Side-chain substitutions in a minibinder for a Xylariales cell wall protein

The target is a cell wall protein from Xylariales containing a YJL171C/Tos1 C-terminal domain: MKLTAAMYGLVAAIGALAQDDEYPPLKSVGPYALHVKGQYNSSIDGYLYAVHEFPTDTDPDSGVSVLHYAPVPAPVAGNSSYRFYFNTSVDDDSGLGFVVTDITAGNPSNLYRGKAMFWTYFPETNVALLELGAGADPYNVKFVGFGEDGKGFVYSQHDDSKAVAGKPASETSVNLHNGWAICWQTRYTVSGFTLSWVTYGKPHNPTCELVALTRTKLY

The starting design is a 91-residue minibinder: QARELKRVFRELKAFLNALKELVEYLKELLERAEKQKTKKSKKSAKIFKKMIRLSKQQIQLTRRQMKRVKRDIEAARANGDYGDADDADRE

Computed backbone of the complex, before any changes:
């Protein structure tokens, strides 16, 4: 009776307080470079860099970055556009997280890690736009993982390949996908080879090269 | 610059809102996976729980970042970098 009643009350109080803060701190690990290597065209071998498109006064949500391919043997020294971070849990060995880059406000010391990777899909093509930004659609923000070899993949959140008419939505499975590509695209004011995603089958954009995306340490 | 900092704040707010919606979507997926009672669905449920946890952790970080950006905007006003302090409060 001595410590048992006090311990029970303390555990209940700790449980109530910890429920709002039970999660361990999120960690932004890095900096990393993002390397791409062509699956079929071995001369595709280089690094991604972020090109930031600032919003106009009429579209404040357009502050996104597009990931451009540069055929260079290493990220350009001192160029923060080649620098990426991975927001993940310190306790979780699953390797899940968000690929992020800095939001810059004209002062490098004000790094905010606010731009996560998201996908924009179109019905007329199987090549999704892949951007770093403030995405507003939960289906477009994806969890990225990196294996022990540093290769990137995306976990599926939706798979209806076994749907049956007249039955409730039933089969959810989590599968790993590796649809990374570089494709010639025009986005906003910039044209170039950019990181894209082939959702299924052969890419409809004939300029696409399927690539392996690899996370490598910058320092 | 205060103008660029206001832009950062709006971007963080949009991300925060997307994360909140993502958490609700993942909860729906988790609920479905738990009803299916297969080995695959049990593995998927564990992954969805980890995704929900990670998303909630990112929400916490993004809120802290938004508070820091607000302080940086206020500091810029105090130093005269931004002549109209009321604009930051109205956005």
């Amino acid at each position: 009776m001595k410590l048992t009643a006090a311990m029970y009350g303390l555990v209940a109080a700790i449980g109530a307080l910890a429920q709002d803060d039970e999660y361990p701190p999120l960690k932004s690990v890095g900096p990393y470079a993002l390397h791409v290597k062509g699956q079929y065209n071995s001369s595709i071998d280089g690094y991604l860099y972020a090109v930031h498109e600032f919003p106009t006064d009429t579209d404040p949500d357009s502050g996104v970055s597009v990931l451009h391919y540069a055929p260079v043997p290493a990220p350009v020294a001192g160029n923060s556009s080649y620098r990426f971070y991975f927001n993940t849990s310190v306790d979780d060995d699953s390797g899940l997280g968000f690929v992020v880059t800095d939001i810059t406000a004209g002062n490098p010391s004000n790094l905010y890690r606010g731009k996560a990777m998201f996908w924009t899909y179109f019905p007329e093509t199987n090549v999704a736009l892949l951007e770093l930004g403030a995405g507003a659609d939960p289906y477009n923000v994806k969890f990225v993982g990196f294996g022990e070899d540093g290769k990137g993949f995306v976990y599926s959140q939706h798979d209806d390949s076994k749907a049956v008419a007249g039955k409730p939505a039933s089969e959810t499975s989590v599968n790993l996908h590796n649809g990374w590509a570089i494709c010639w695209q025009t986005r906003y004011t910039v044209s170039g080879f950019t990181l894209s995603w082939v959702t299924y089958g052969k890419p409809h954009n004939p300029t696409c090269e399927l690539v392996a995306l690899t996370r490598t340490k910058l320092y | 610059q205060a103008r660029e900092l206001k832009r950062v704040f709006r971007e963080l707010k949009a991300f925060l809102n997307a994360l909140k919606e993502l958490v609700e979507y993942l909860k729906e997926l988790l609920e479905r996976a738990e009803k299916q009672k297969t080995k695959k669905s049990k593995k998927s449920a564990k992954i969805f729980k980890k995704m929900i946890r990670l998303s909630k952790q990112q929400i916490q970080l993004t809120r802290r970042q938004m508070k820091r950006v607000k302080r940086d905007i206020e500091a810029a006003r105090a130093n005269g970098d931004y002549g109209d302090a009321d604009d930051a409060d109205r956005e």

Two binder helices lie across a site made largely of target loops, together with strand residues such as Phe98, Tyr112 and Tyr155 and a helical segment bearing Pro138 and Tyr139. All structures here are computed, and all outcomes are predictions from the modelled interface rather than measurements. Each variant is made from, and compared with, the best design so far, called the parent.

1. What happens with isoleucine in place of Met51, which rests against the target's Phe143 and Tyr155 from the binder's second helix? The result is a predicted loss, and the parent stays. Ile51 keeps Phe143 but not Tyr155. Binder Ser44 also loses its hydrogen bond to the backbone of target Val174, and binder Leu54 loses contact with target Gly97 and Phe98. Methionine's long, flexible chain probably fits this aromatic patch better than a shorter, branched one.

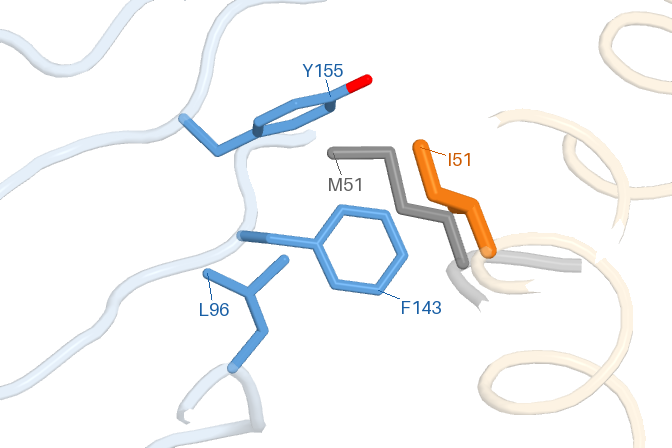
Isoleucine (orange) in place of Met51 (gray), with target Leu96, Phe143 and Tyr155 in blue. These views use one predicted model apiece and draw its polar contacts as dashes; the text follows the consensus of the predictions, so the two can differ.

2. On the binder's first helix, Leu5 meets target Ala105 and Tyr25 meets target Tyr139. What comes of isoleucine in place of Leu5 and arginine in place of Tyr25? The prediction hardly moves, so neither is kept. Ile5 only grazes Ala105, while Arg25 lies against Tyr139 and hydrogen-bonds to it. The effects may both be small, or they may cancel.

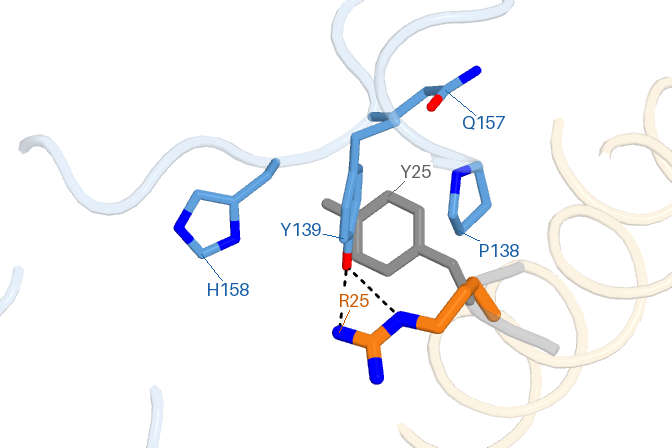
Arginine in place of Tyr25, with target Pro138, Tyr139, Gln157 and His158.

3. How does the binder fare with tyrosine in place of Lys56 and isoleucine in place of Gln65, second-helix residues that touch target Tyr23 and Tyr112, respectively? It comes out level with the parent, which is retained. Both contacts persist, and Tyr56 also reaches target Asp20. Elsewhere, binder Met51 gains target Gln157, while binder Arg7 and Arg68 stop resting on target Phe54 and Tyr112. These target tyrosines seem to accept varied neighbours.

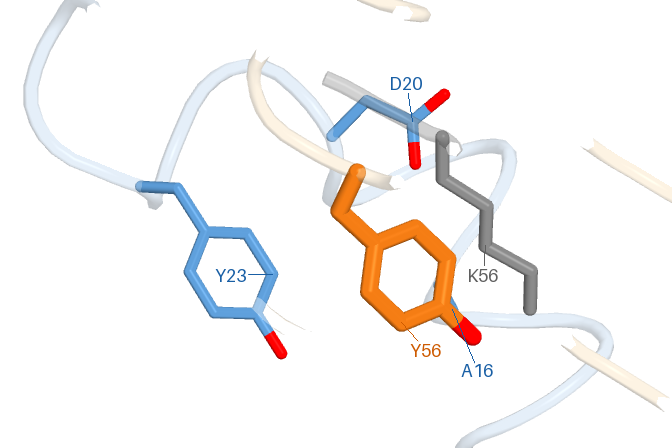
Tyrosine in place of Lys56, with target Ala16, Asp20 and Tyr23.

4. Arg32, late in the binder's first helix, just brushes target Thr172. What does phenylalanine in place of Arg32 do? It makes no appreciable predicted difference and is set aside. The ring settles against target Ala169 and Thr172, and binder Ala14 meets target Ala134, while binder Val8 loses target Tyr112. Covering more of this loop appears to be worth little.

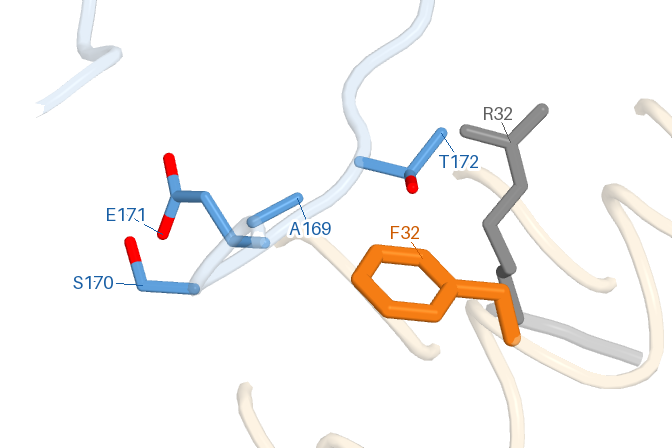
Phenylalanine in place of Arg32, beside the target loop from Ala169 to Thr172.

5. What about aspartate in place of Arg32, near target Thr172, together with valine in place of Ile47, a second-helix residue touching target Tyr155 and Val174? The predicted outcome is a tie, and the parent stands. Asp32 scarcely reaches Thr172. Val47 holds Val174 but gives up Tyr155, and binder Val8 loses target Tyr112. A smaller nonpolar side chain seems sufficient at position 47.

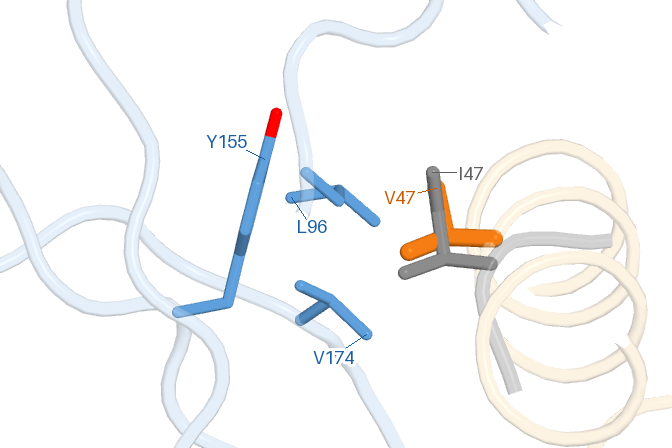
Valine in place of Ile47, with target Leu96, Tyr155 and Val174.

6. Leu61, on the binder's second helix, makes only glancing contact with target Leu26, Ser28 and Asn87. What follows from phenylalanine in place of Leu61? A predicted gain follows, and this variant becomes the parent. Phe61 lies against target Leu26, Ser28 and Arg113, and binder Leu5 picks up target Tyr112. Closer contact around Leu26 is a plausible reason, though that need not require an aromatic ring.

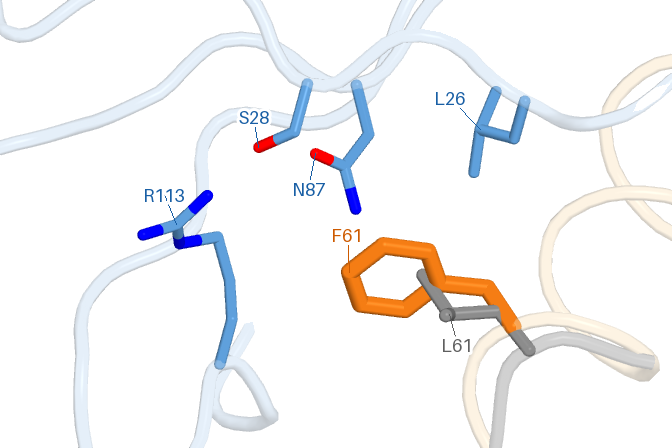
Phenylalanine in place of Leu61, with target Leu26, Ser28, Asn87 and Arg113.

7. In this parent's second helix, Ile47 rests on target Val174, and Ser55 skims target Phe98 and Phe143. What is the effect of arginine in place of Ile47 and aspartate in place of Ser55? The predicted loss is large, and both are dropped. The variant cannot be placed reliably on the target, so its contacts are unknown. Charged groups are costly to bury against nonpolar surfaces, which may be the cause, but either substitution or both could be responsible.

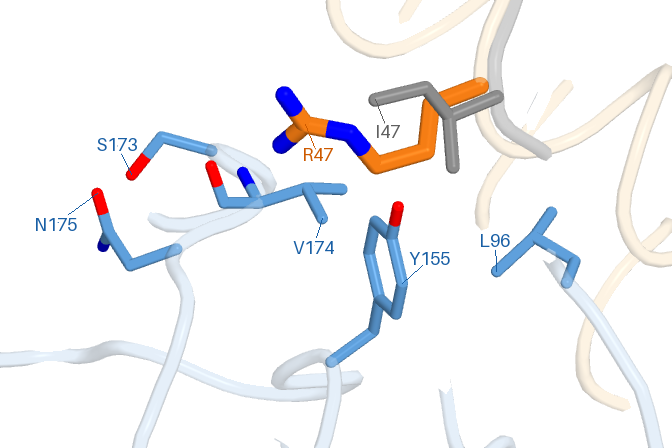
Arginine in place of Ile47, laid onto the parent's pose, with target Leu96, Tyr155 and Val174.

8. Does anything change with methionine in place of Gln1, at the fringe of target Ala105, Asn107 and Asn110, and isoleucine in place of Val23, a first-helix residue with no lasting target contact? The prediction is essentially unchanged, and the parent remains. Met1 is as loosely engaged as the glutamine was, and Ile23 finds no steady partner, which probably explains the indifference.

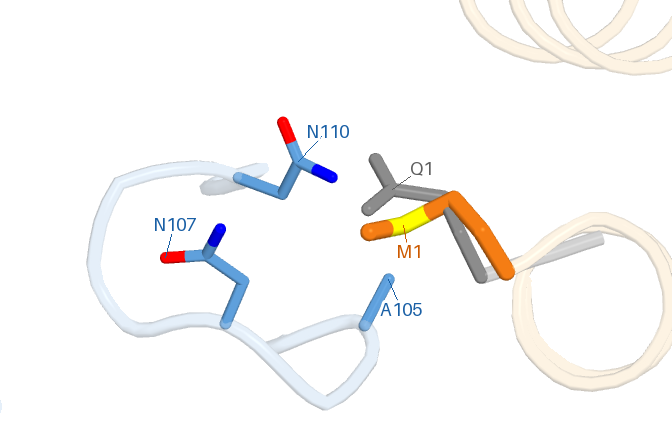
Methionine in place of Gln1, with target Ala105, Asn107 and Asn110.

9. Binder Arg32 sits against target Thr172 in the current parent. How does tyrosine in place of Arg32 compare? The two are predicted to be about equal, so arginine stays. Tyr32 makes only faint contact with Thr172, suggesting that close packing here contributes little.

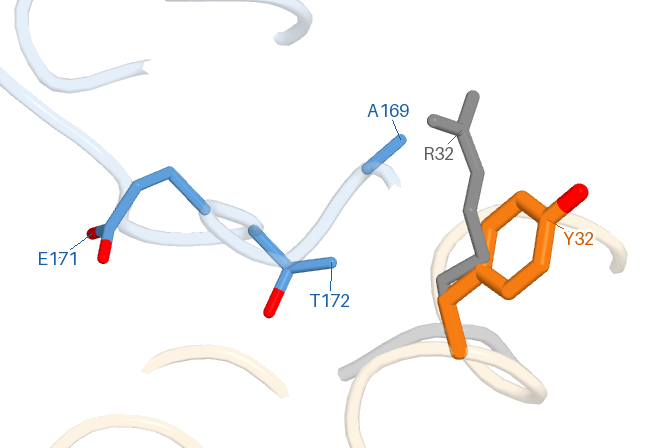
Tyrosine in place of Arg32, with target Ala169, Glu171 and Thr172.

10. On the binder's first helix, Glu11 forms a salt bridge with target Lys115, and Leu29 touches target Gln157. What results from tryptophan in place of Glu11 and histidine in place of Leu29? Neither gain nor loss is predicted, and the pair is not kept. Trp11 spreads over target Gly63, Gly114, Lys115, Gly133 and Ala134, and His29 hydrogen-bonds to target Thr172. Binder Tyr25 gains Gln157, while binder Phe48 loses Thr172. The new contacts may simply offset the lost salt bridge and packing.

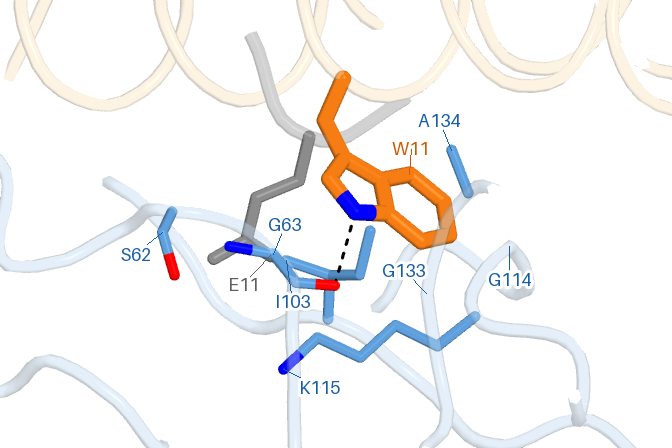
Tryptophan in place of Glu11, with target residues including Gly63, Gly114, Lys115 and Ala134.

11. Neither Thr62 nor Glu74, both on the binder's second helix, touches the target consistently. What happens with asparagine in place of Thr62 and alanine in place of Glu74? The pair brings a predicted gain and is carried forward in the new parent. The new residues have no steady target contacts either, although binder Glu4 now hydrogen-bonds to target Thr58 and lies against both it and target Asp59. A subtle change in how the helices sit is possible, but local contacts do not explain the result, and neither substitution can be credited alone.

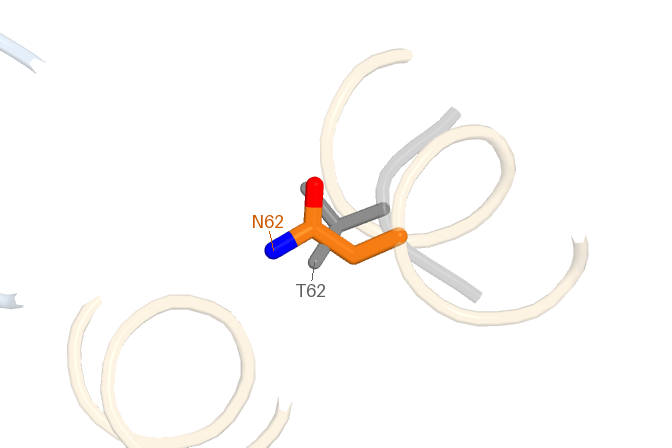
Asparagine in place of Thr62, with no target residue near enough to draw.

12. What does glutamine in place of Arg32 do, given that the arginine still leans on target Thr172? The variant is predicted to match the parent, which is kept. Gln32 touches Thr172 and hydrogen-bonds to it. Binder Thr38 also gains a hydrogen bond to target Glu171, and binder Val8 meets target Ala105. Hydrogen bonds at an interface's edge compete with water, which may be why these add so little.

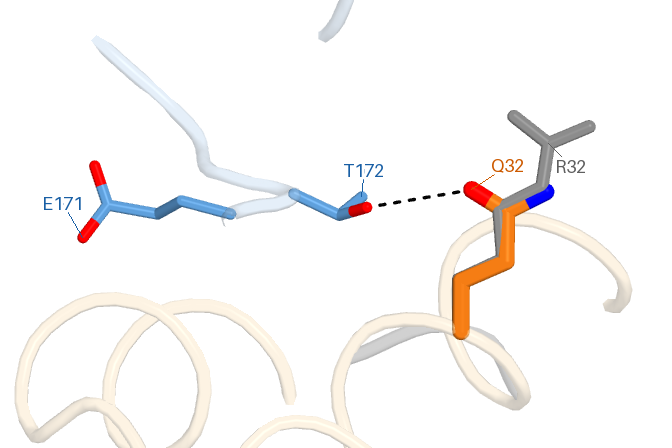
Glutamine in place of Arg32, with target Glu171 and Thr172.

13. Ala18, on the binder's first helix, lightly touches target Gly135 and Pro138. Arg68, on the second, rests on target Tyr112 and hydrogen-bonds to the backbone of target Leu111. How do isoleucine in place of Ala18 and lysine in place of Arg68 fare? Together they give a predicted loss and are discarded. Ile18 contacts the target from Gly135 to Pro138, while Lys68 keeps Tyr112 but lacks the hydrogen bond. The backbone of binder Ser41 gains a hydrogen bond to target Glu171, and binder Glu4 parts from target Thr58. The missing arginine bond or the extra bulk at position 18 could be to blame.

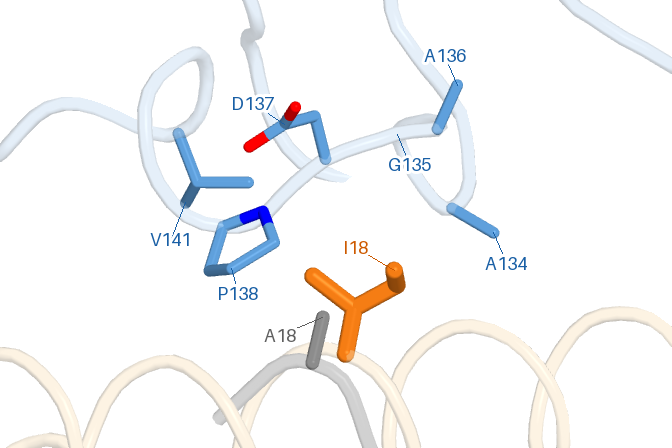
Isoleucine in place of Ala18, with target Ala134 through Pro138 and Val141.

14. Binder Phe61 now lies against target Leu26 and Arg113. What comes of glutamate in place of Phe61? The prediction holds about steady, and phenylalanine stays. Glu61 keeps Leu26 but not Arg113. Elsewhere, binder Lys50 forms a salt bridge with target Asp92, binder Gln57 meets target Ser89 and binder Arg68 hydrogen-bonds to target Asn110, while binder Val8 loses target Ile103. Reaching Leu26, which the original leucine hardly did, may matter more than having a ring, or the other new contacts may compensate.

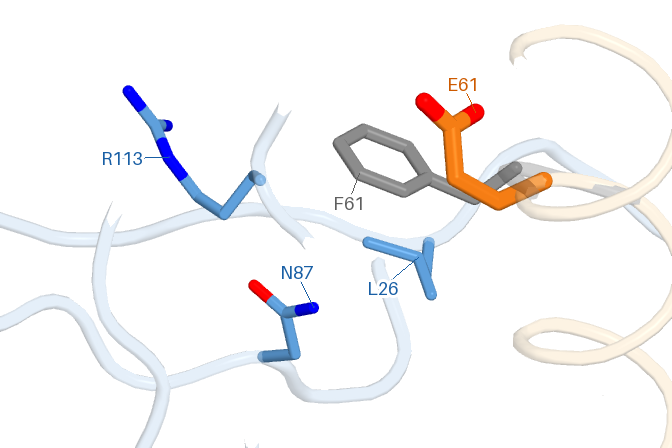
Glutamate in place of Phe61, with target Leu26, Asn87 and Arg113.

15. What is the effect of glycine in place of Phe15, a first-helix residue lying on target Ala116, Ala134 and Val141? A large predicted loss results, and the parent is retained. Gly15 only brushes Ala134. Binder Glu4 leaves target Thr58 and Asp59 for the backbone of target Gly106, and binder Arg7 makes new contacts with target Asp61 and Thr104. Removing the ring probably leaves a nonpolar hollow unfilled, and glycine may also loosen the helix.

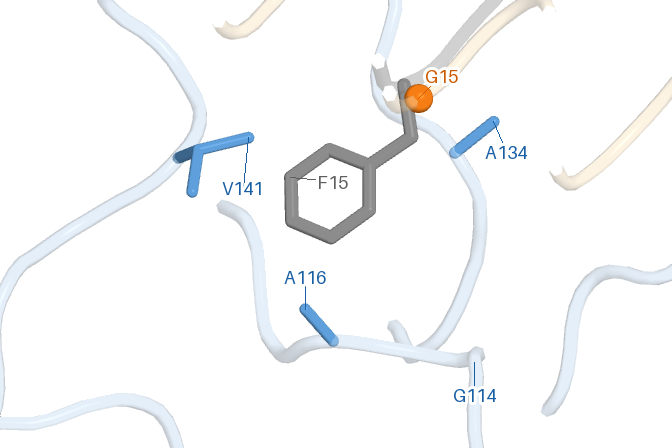
Glycine in place of Phe15, with target Gly114, Ala116, Ala134 and Val141.

The best design is variant 11, a large predicted gain over the start, with a confidently modelled interface. It carries phenylalanine in place of Leu61, asparagine in place of Thr62 and alanine in place of Glu74: QARELKRVFRELKAFLNALKELVEYLKELLERAEKQKTKKSKKSAKIFKKMIRLSKQQIQFNRRQMKRVKRDIAAARANGDYGDADDADRE

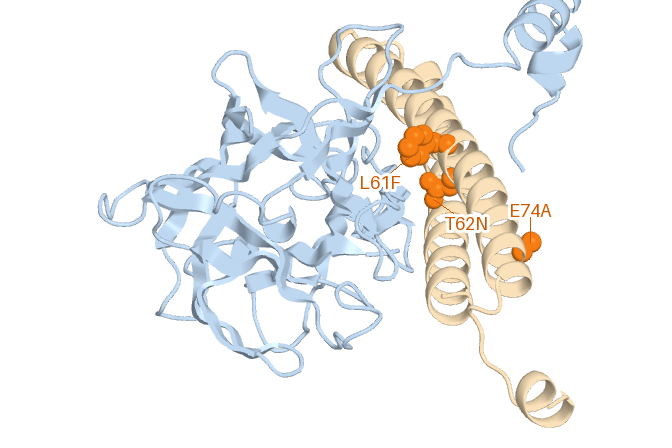
The whole final complex, with the target pale blue, the binder pale orange and the side chains that differ from the start as orange spheres.

Against this target, the predictions favor a large nonpolar side chain such as phenylalanine at binder position 15, and methionine over isoleucine at 51, facing target Phe143 and Tyr155. At 61 they favor a side chain that reaches target Leu26: phenylalanine improves on leucine, and glutamate does about as well as phenylalanine. Binder Asn62 and Ala74 are favored as a pair, for unclear reasons. In the model, binder Leu19, Leu22, Leu26 and Leu54 cover target Phe98 and Phe143, while binder Ser44, Gln57, Gln58 and Asp72 supply hydrogen bonds, though none of these was varied.

Binder position 32 tolerates charged, polar and aromatic side chains, and added contacts there bring no predicted gain. The predictions argue against glycine at 15, against arginine at 47 combined with aspartate at 55 beside the target's nonpolar patch, and against isoleucine at 18 combined with lysine at 68.